# Tuning a minibinder against 7,8-dihydroneopterin aldolase

The target is 7,8-dihydroneopterin aldolase from Negativicoccus succinicivorans.

Target sequence: MDQIEMKGIAAFGYHGVLPQERELGQRFYADITLETDMTAIGRSDEIADGVNYAEVYQTAQKILMGAPVNTLEALVTNINAAILRAYPLVSAVTTTVYKPSAPVPGPLTHVAVTRREER

Starting binder: SPKVEKYRGVLRSLVAESDAAPDDDIVAKIILFQLFKLLRDRLREMREDSEALRQARRDFRRAFRKLLGAMRAYYAARGRLAEYERRYGGQ

Co-folded model of the target and the binder:
């Protein structure tokens, strides 16, 4: 399936279960892969015939910066749902959210959660 | 400023939790260390020129050094200082 890939979408958010996370916030990153048939836009060269990835970027960033949730699982689920609802030409979406400052009992580069959702 | 007062409140919460954690509860101390680092980042990014912020930064450093000292003592007592330096060195 044809794909659009968006990597390293950065946003500051307040997601997490701990009160200190909710008060302090932290930076999150997202990678998004959109599966979509590009035949129409590839022929017409018209943005309206495909998925506008600038708009998808804004959708994802708004959720990352928006109402806090407890879990990365909810976060990727909410982003996938918003994208599938807004962009009928997307047949599947895969979102990974990265949490480099996750408060876990040892050093690591990040915790990340990946979820793929089909239409 | 309202942000400095919020961060001072978070610092008091972290200090209370750190003081309440048993000396041998290294898991709790490591989680607190990660939360202290979040607060450090918020304090570092502030640009105001105020005595309140300077005091909050001093209080933070004192509390953070105390937590790091307790963690270091834990690893020293177990002959594992090399492990501590690998995991937390550069703080």

All structures and binding changes here are computational predictions, not measurements.

## Helices 1 and 2 around target Q20 and L24

The first variant combines Y7L, L14H and E17Y on binder helix 1 and is predicted to be strongly deleterious. Originally, Y7 rests against target L24, while L14 touches target Q20 and E17 hydrogen-bonds to it. The variant cannot be placed reliably on the target, and no single mutation can be blamed. The starting binder remains the working design.

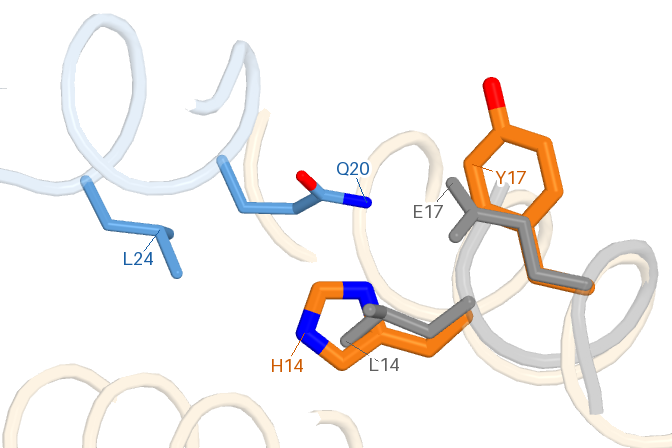
L14H and E17Y near target Q20 and L24, with old side chains gray, new ones orange and target residues blue. Only one of the repeated predictions is pictured each time, with dashes for its possible hydrogen bonds; the discussion ignores those that don't recur across predictions.

L38Y, on helix 2, gives a far poorer predicted binder. The leucine only grazes target E21, L24, G25, Q26 and S101, which might suggest space to fill. With tyrosine, however, no convincing complex emerges, so the space may be too tight for a ring.

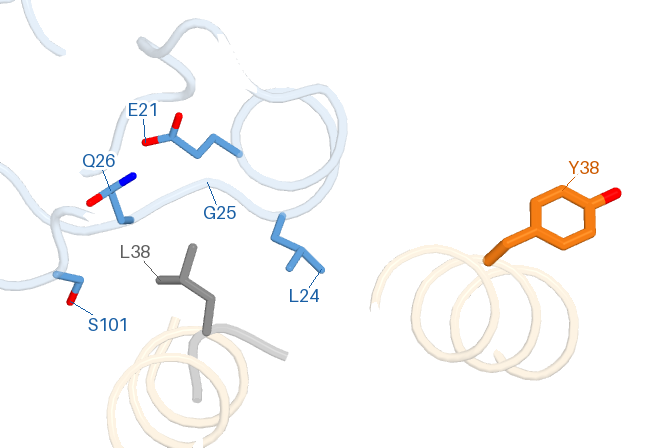
L38Y overlaid on the working design's pose, near target E21, L24, G25, Q26 and S101.

L38K is predicted to diminish binding sharply. Lysine lies against target L24 and Q26 and hydrogen-bonds to the S101 backbone. Binder I31 picks up target P103, but binder L35 loses it, and binder Q34 loses its bond to target G106. The cost of partly burying a charge plausibly outweighs the new contacts.

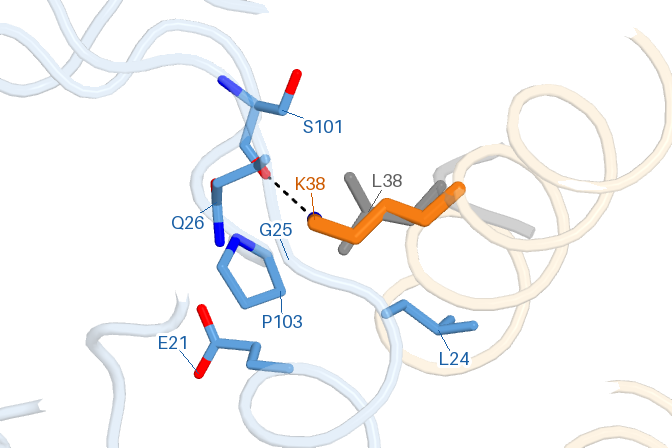
L38K among target L24, Q26, S101 and P103.

With L35F, predicted binding falls steeply. The leucine sits between target L18, Q20 and P103, bridging two stretches of the target chain. The variant has no dependable bound structure, perhaps because a rigid ring does not fit that junction.

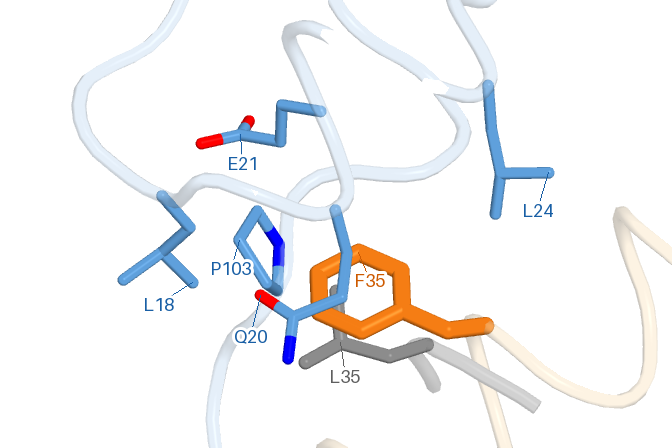
L35F beside target L18, Q20 and P103.

Together, I31L, L39D and R87F are predicted to be highly deleterious. The original residues contact target P105, L24 and P107, respectively, and the variant's placement is uncertain. An aspartate beside the hydrophobic target L24 is a reasonable suspect, but it is not tested alone.

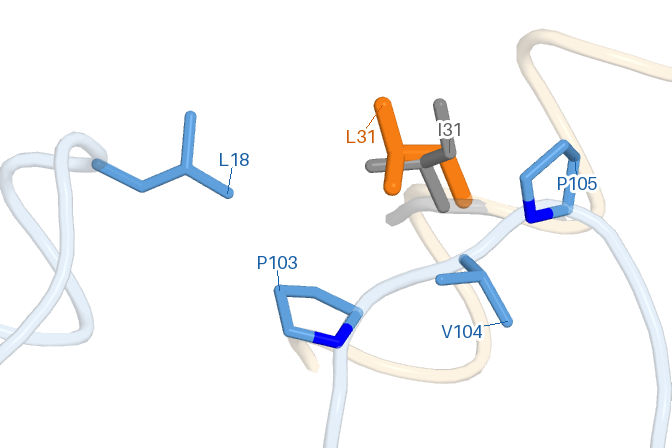
I31L near target L18, P103, V104 and P105.

The helix 2 combination L35Q, L38V and L39V is a much poorer predicted binder. These leucines face the surface formed by target L18, Q20, L24 and P103. Making one polar and shortening the others probably erodes a hydrophobic patch, though there is no trustworthy complex to inspect.

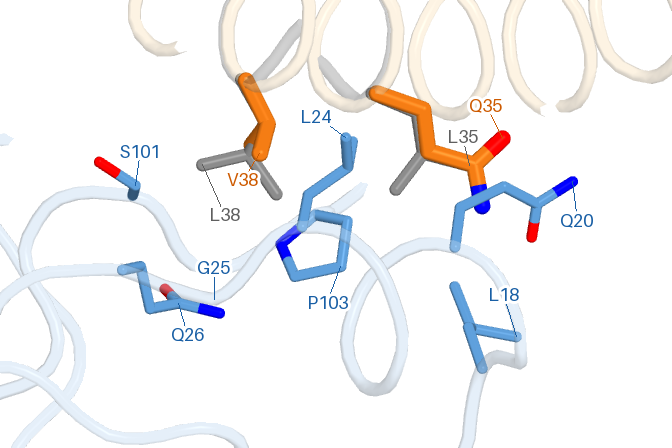
L35Q and L38V overlaid on the working design's pose, near target L18, Q20, L24 and P103.

Combining I30M, L35M and R42W is predicted to diminish binding greatly. M30 still touches target P105, and M35 adds target E21 to leucine's partners. W42 keeps arginine's contacts with target F12, L24 and the G25 backbone and adds target R27. Binder E45 even gains a salt bridge to that arginine. The contacts do not explain the loss.

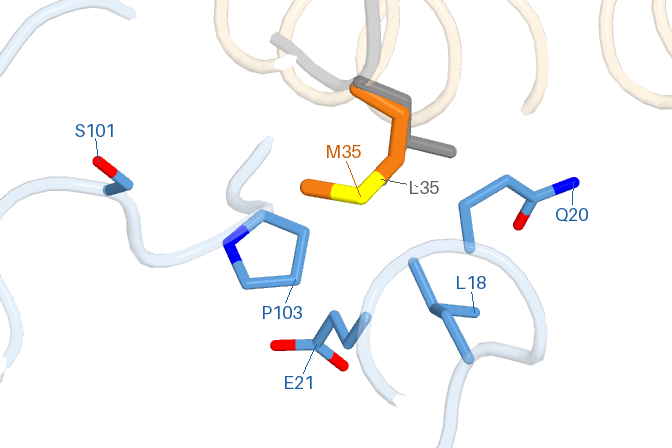
L35M with target L18, Q20, E21 and P103.

A variant carrying V27K, I30R and L38F is predicted to be severely deleterious. Binder V27 and I30 normally cover target P105, whose nonpolar ring offers charged side chains no partner, and F38 puts a ring where tyrosine fared badly. Any of these could contribute, and no reliable binding arrangement is found.

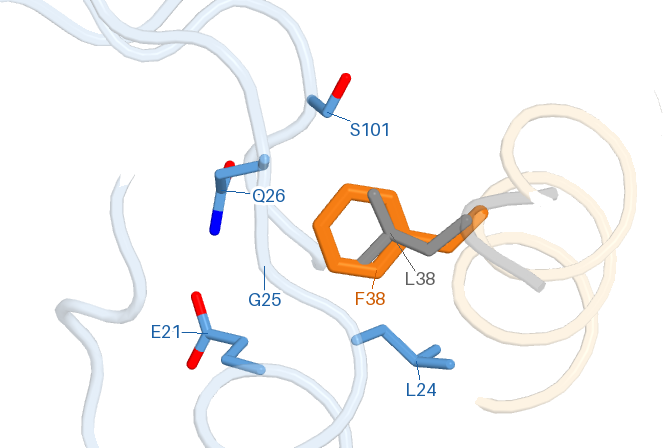
L38F near target E21, L24, G25, Q26 and S101.

## Helix 2 along the target's proline-rich loop

I31M is predicted to boost binding. Isoleucine contacts only target P105 here, whereas methionine lies along P103, V104 and P105. Binder L38 also settles against target Q26. Fuller nonpolar coverage of the loop is a likely reason for the gain, and this variant becomes the working design.

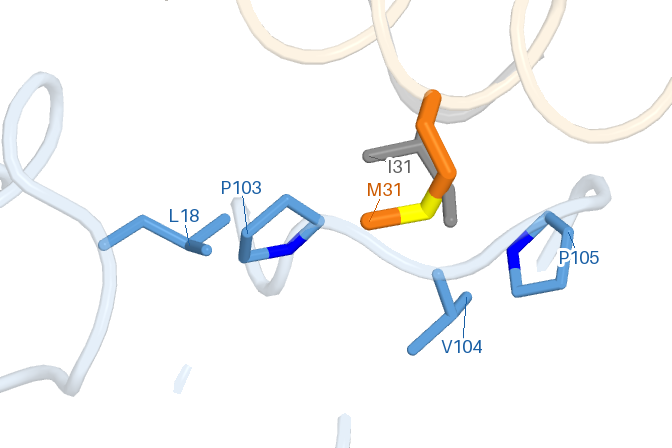
I31M alongside target L18, P103, V104 and P105.

Q34K is predicted to be roughly neutral and is not kept. Like glutamine, lysine leans on target P103 and hydrogen-bonds to the backbone of V104 and G106. Both have a flexible stem ending in a hydrogen-bond donor, which may make them interchangeable here.

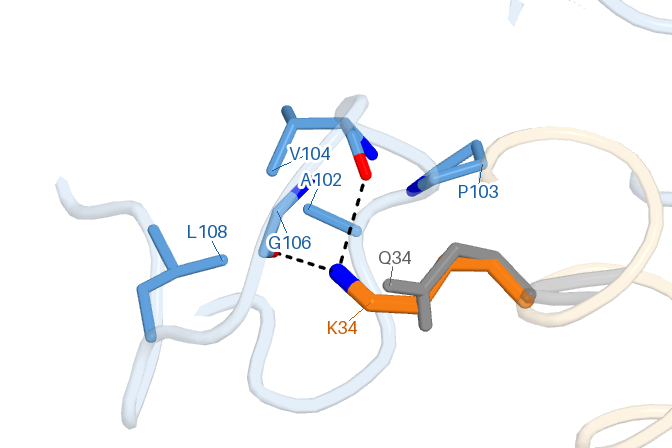
Q34K near target P103, V104 and G106.

Q34F makes a far poorer predicted binder, with no well-defined complex. Phenylalanine cannot donate glutamine's hydrogen bonds, and its bulk may crowd the target loop or cut its backbone off from water.

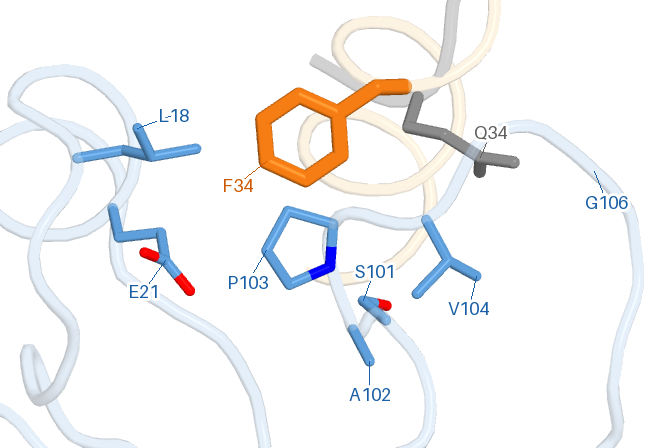
Q34F near target A102, P103, V104 and G106.

K6N, M31V and L35N together are predicted to diminish binding heavily. In the working design, K6 bonds to the backbone of target E23, M31 covers the loop, and L35 meets target Q20 and P103. The shorter replacements may not reach as well, and N35 is also polar, but the modelled complex is too uncertain to tell.

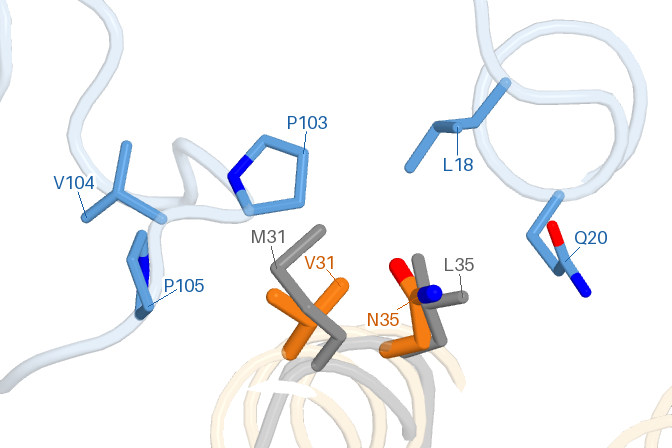
M31V and L35N with target L18, Q20, P103, V104 and P105.

## The helix 1 surface and the target's F12 patch

E5A leaves predicted binding essentially unchanged and is not carried forward. Neither glutamate nor alanine at this helix 1 position makes a lasting contact with the target, which fits the result.

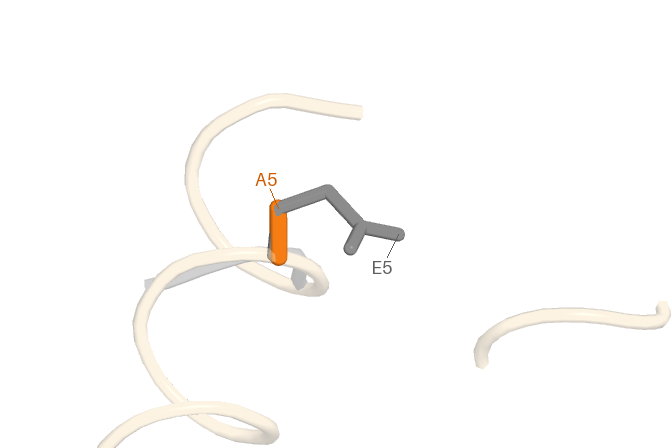
E5A on the binder, with no target residue close enough to draw.

R42F, on helix 2, is predicted to be strongly deleterious. Arginine lies against target F12 and L24 and hydrogen-bonds to the G25 backbone, while phenylalanine keeps only L24. New packing of binder K6 on target E23 and binder L38 on target L24 does not compensate. The position seems to need both reach and a donor.

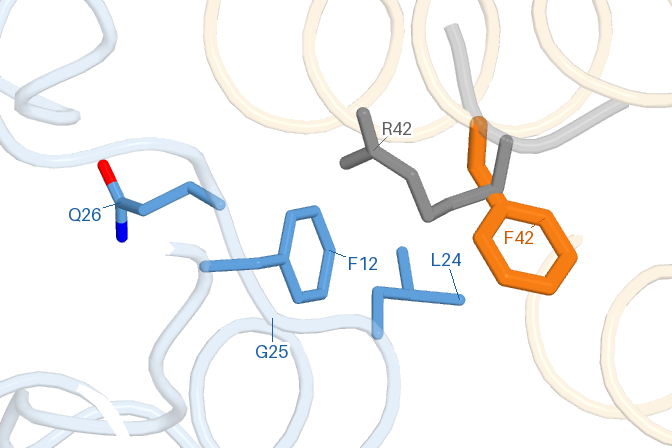
R42F beside target F12, L24, G25 and Q26.

## Contacts at target P105, P107 and G25

The combination V27N, M31I and R87D is predicted to be beneficial and becomes the working design. N27 still touches target P105, and D87 on helix 4 still touches target P107. The restored I31 now spans target P103, V104 and P105, so that coverage is not unique to methionine.

Elsewhere, binder V10 and S13 regain contact with target Q20, binder L38 shifts from target Q26 to L24, and binder Q34 loses its bond to target G106. The binder may be seated a little differently, but no individual mutation can take the credit.

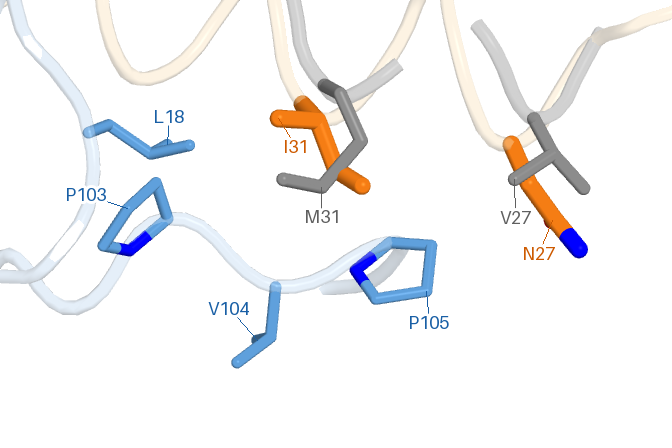
M31I and V27N near target L18, P103, V104 and P105.

R42Y yields a poorer predicted binder, so arginine stays. Tyrosine retains target F12, L24 and the G25 backbone bond, and also rests against G25. Binder Q34 recovers its bond to target G106, while binder L35 loses target L18. Keeping a donor may be why the penalty is smaller than for phenylalanine, though the two start from different working designs.

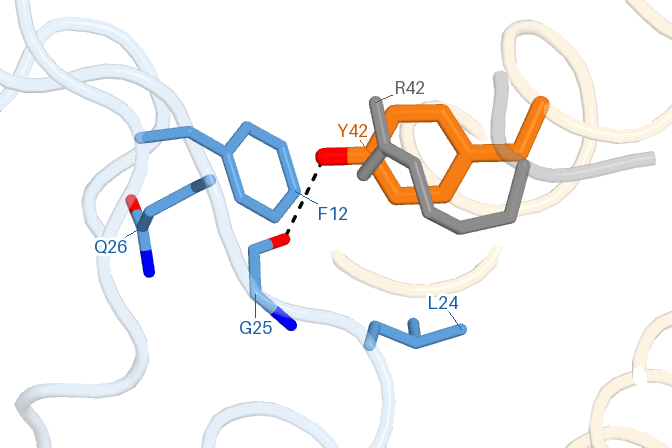
R42Y with target F12, L24, G25 and Q26.

I31V is predicted to be about neutral, and isoleucine is retained. Valine reaches the same target residues, P103, V104 and P105, and binder Q34 regains its bond to target G106. Isoleucine's extra carbon appears dispensable in this setting.

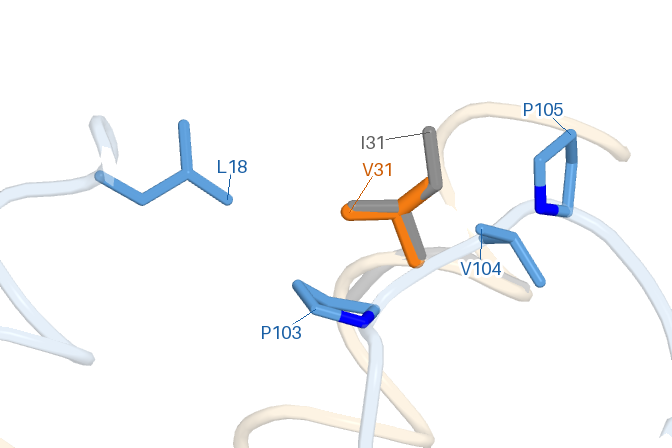
I31V alongside target L18, P103, V104 and P105.

## The whole interface

The best design overall is the V27N, M31I, R87D variant, a far better predicted binder than the start. Because position 31 has returned to isoleucine, its only net changes are V27N and R87D.

Final binder: SPKVEKYRGVLRSLVAESDAAPDDDINAKIILFQLFKLLRDRLREMREDSEALRQARRDFRRAFRKLLGAMRAYYAARGRLAEYERDYGGQ

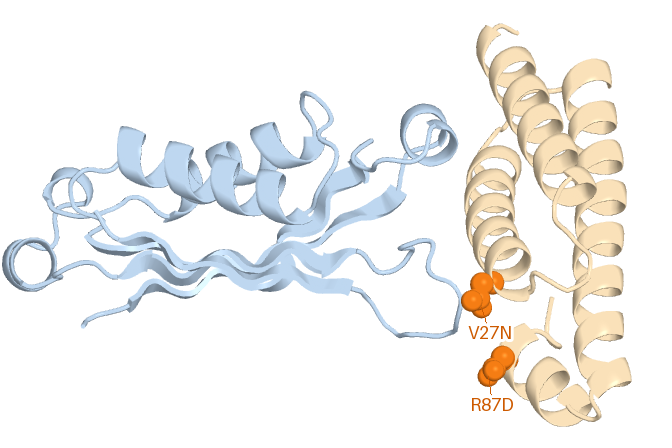
The final complex, with the target pale blue, the binder pale orange and side chains that differ from the start as orange spheres.

The predictions favor an aliphatic center on helix 2, with leucines at 35, 38 and 39 covering target L18, Q20, L24 and P103. Position 31 suits a nonpolar side chain along target P103 to P105, whether methionine, isoleucine or valine, depending on the surrounding sequence. Position 34 suits a flexible polar residue such as glutamine or lysine, although its backbone bonds come and go. Arginine is preferred at 42, where it combines packing on target F12 and L24 with a bond to G25.

Helix 1 supports this face through K6, Y7, V10, S13, L14 and E17, which meet target Q20, E23 and L24. N27 and D87 are favored beside the target's proline-rich loop, though they are only tested in combination.

The predictions argue most clearly against phenylalanine at 34, 35 or 42, tyrosine at 38 or 42, and lysine at 38. Combined mutations also caution against shortening the central leucines or making them polar. Extra contacts alone are not enough to improve predicted binding to this target.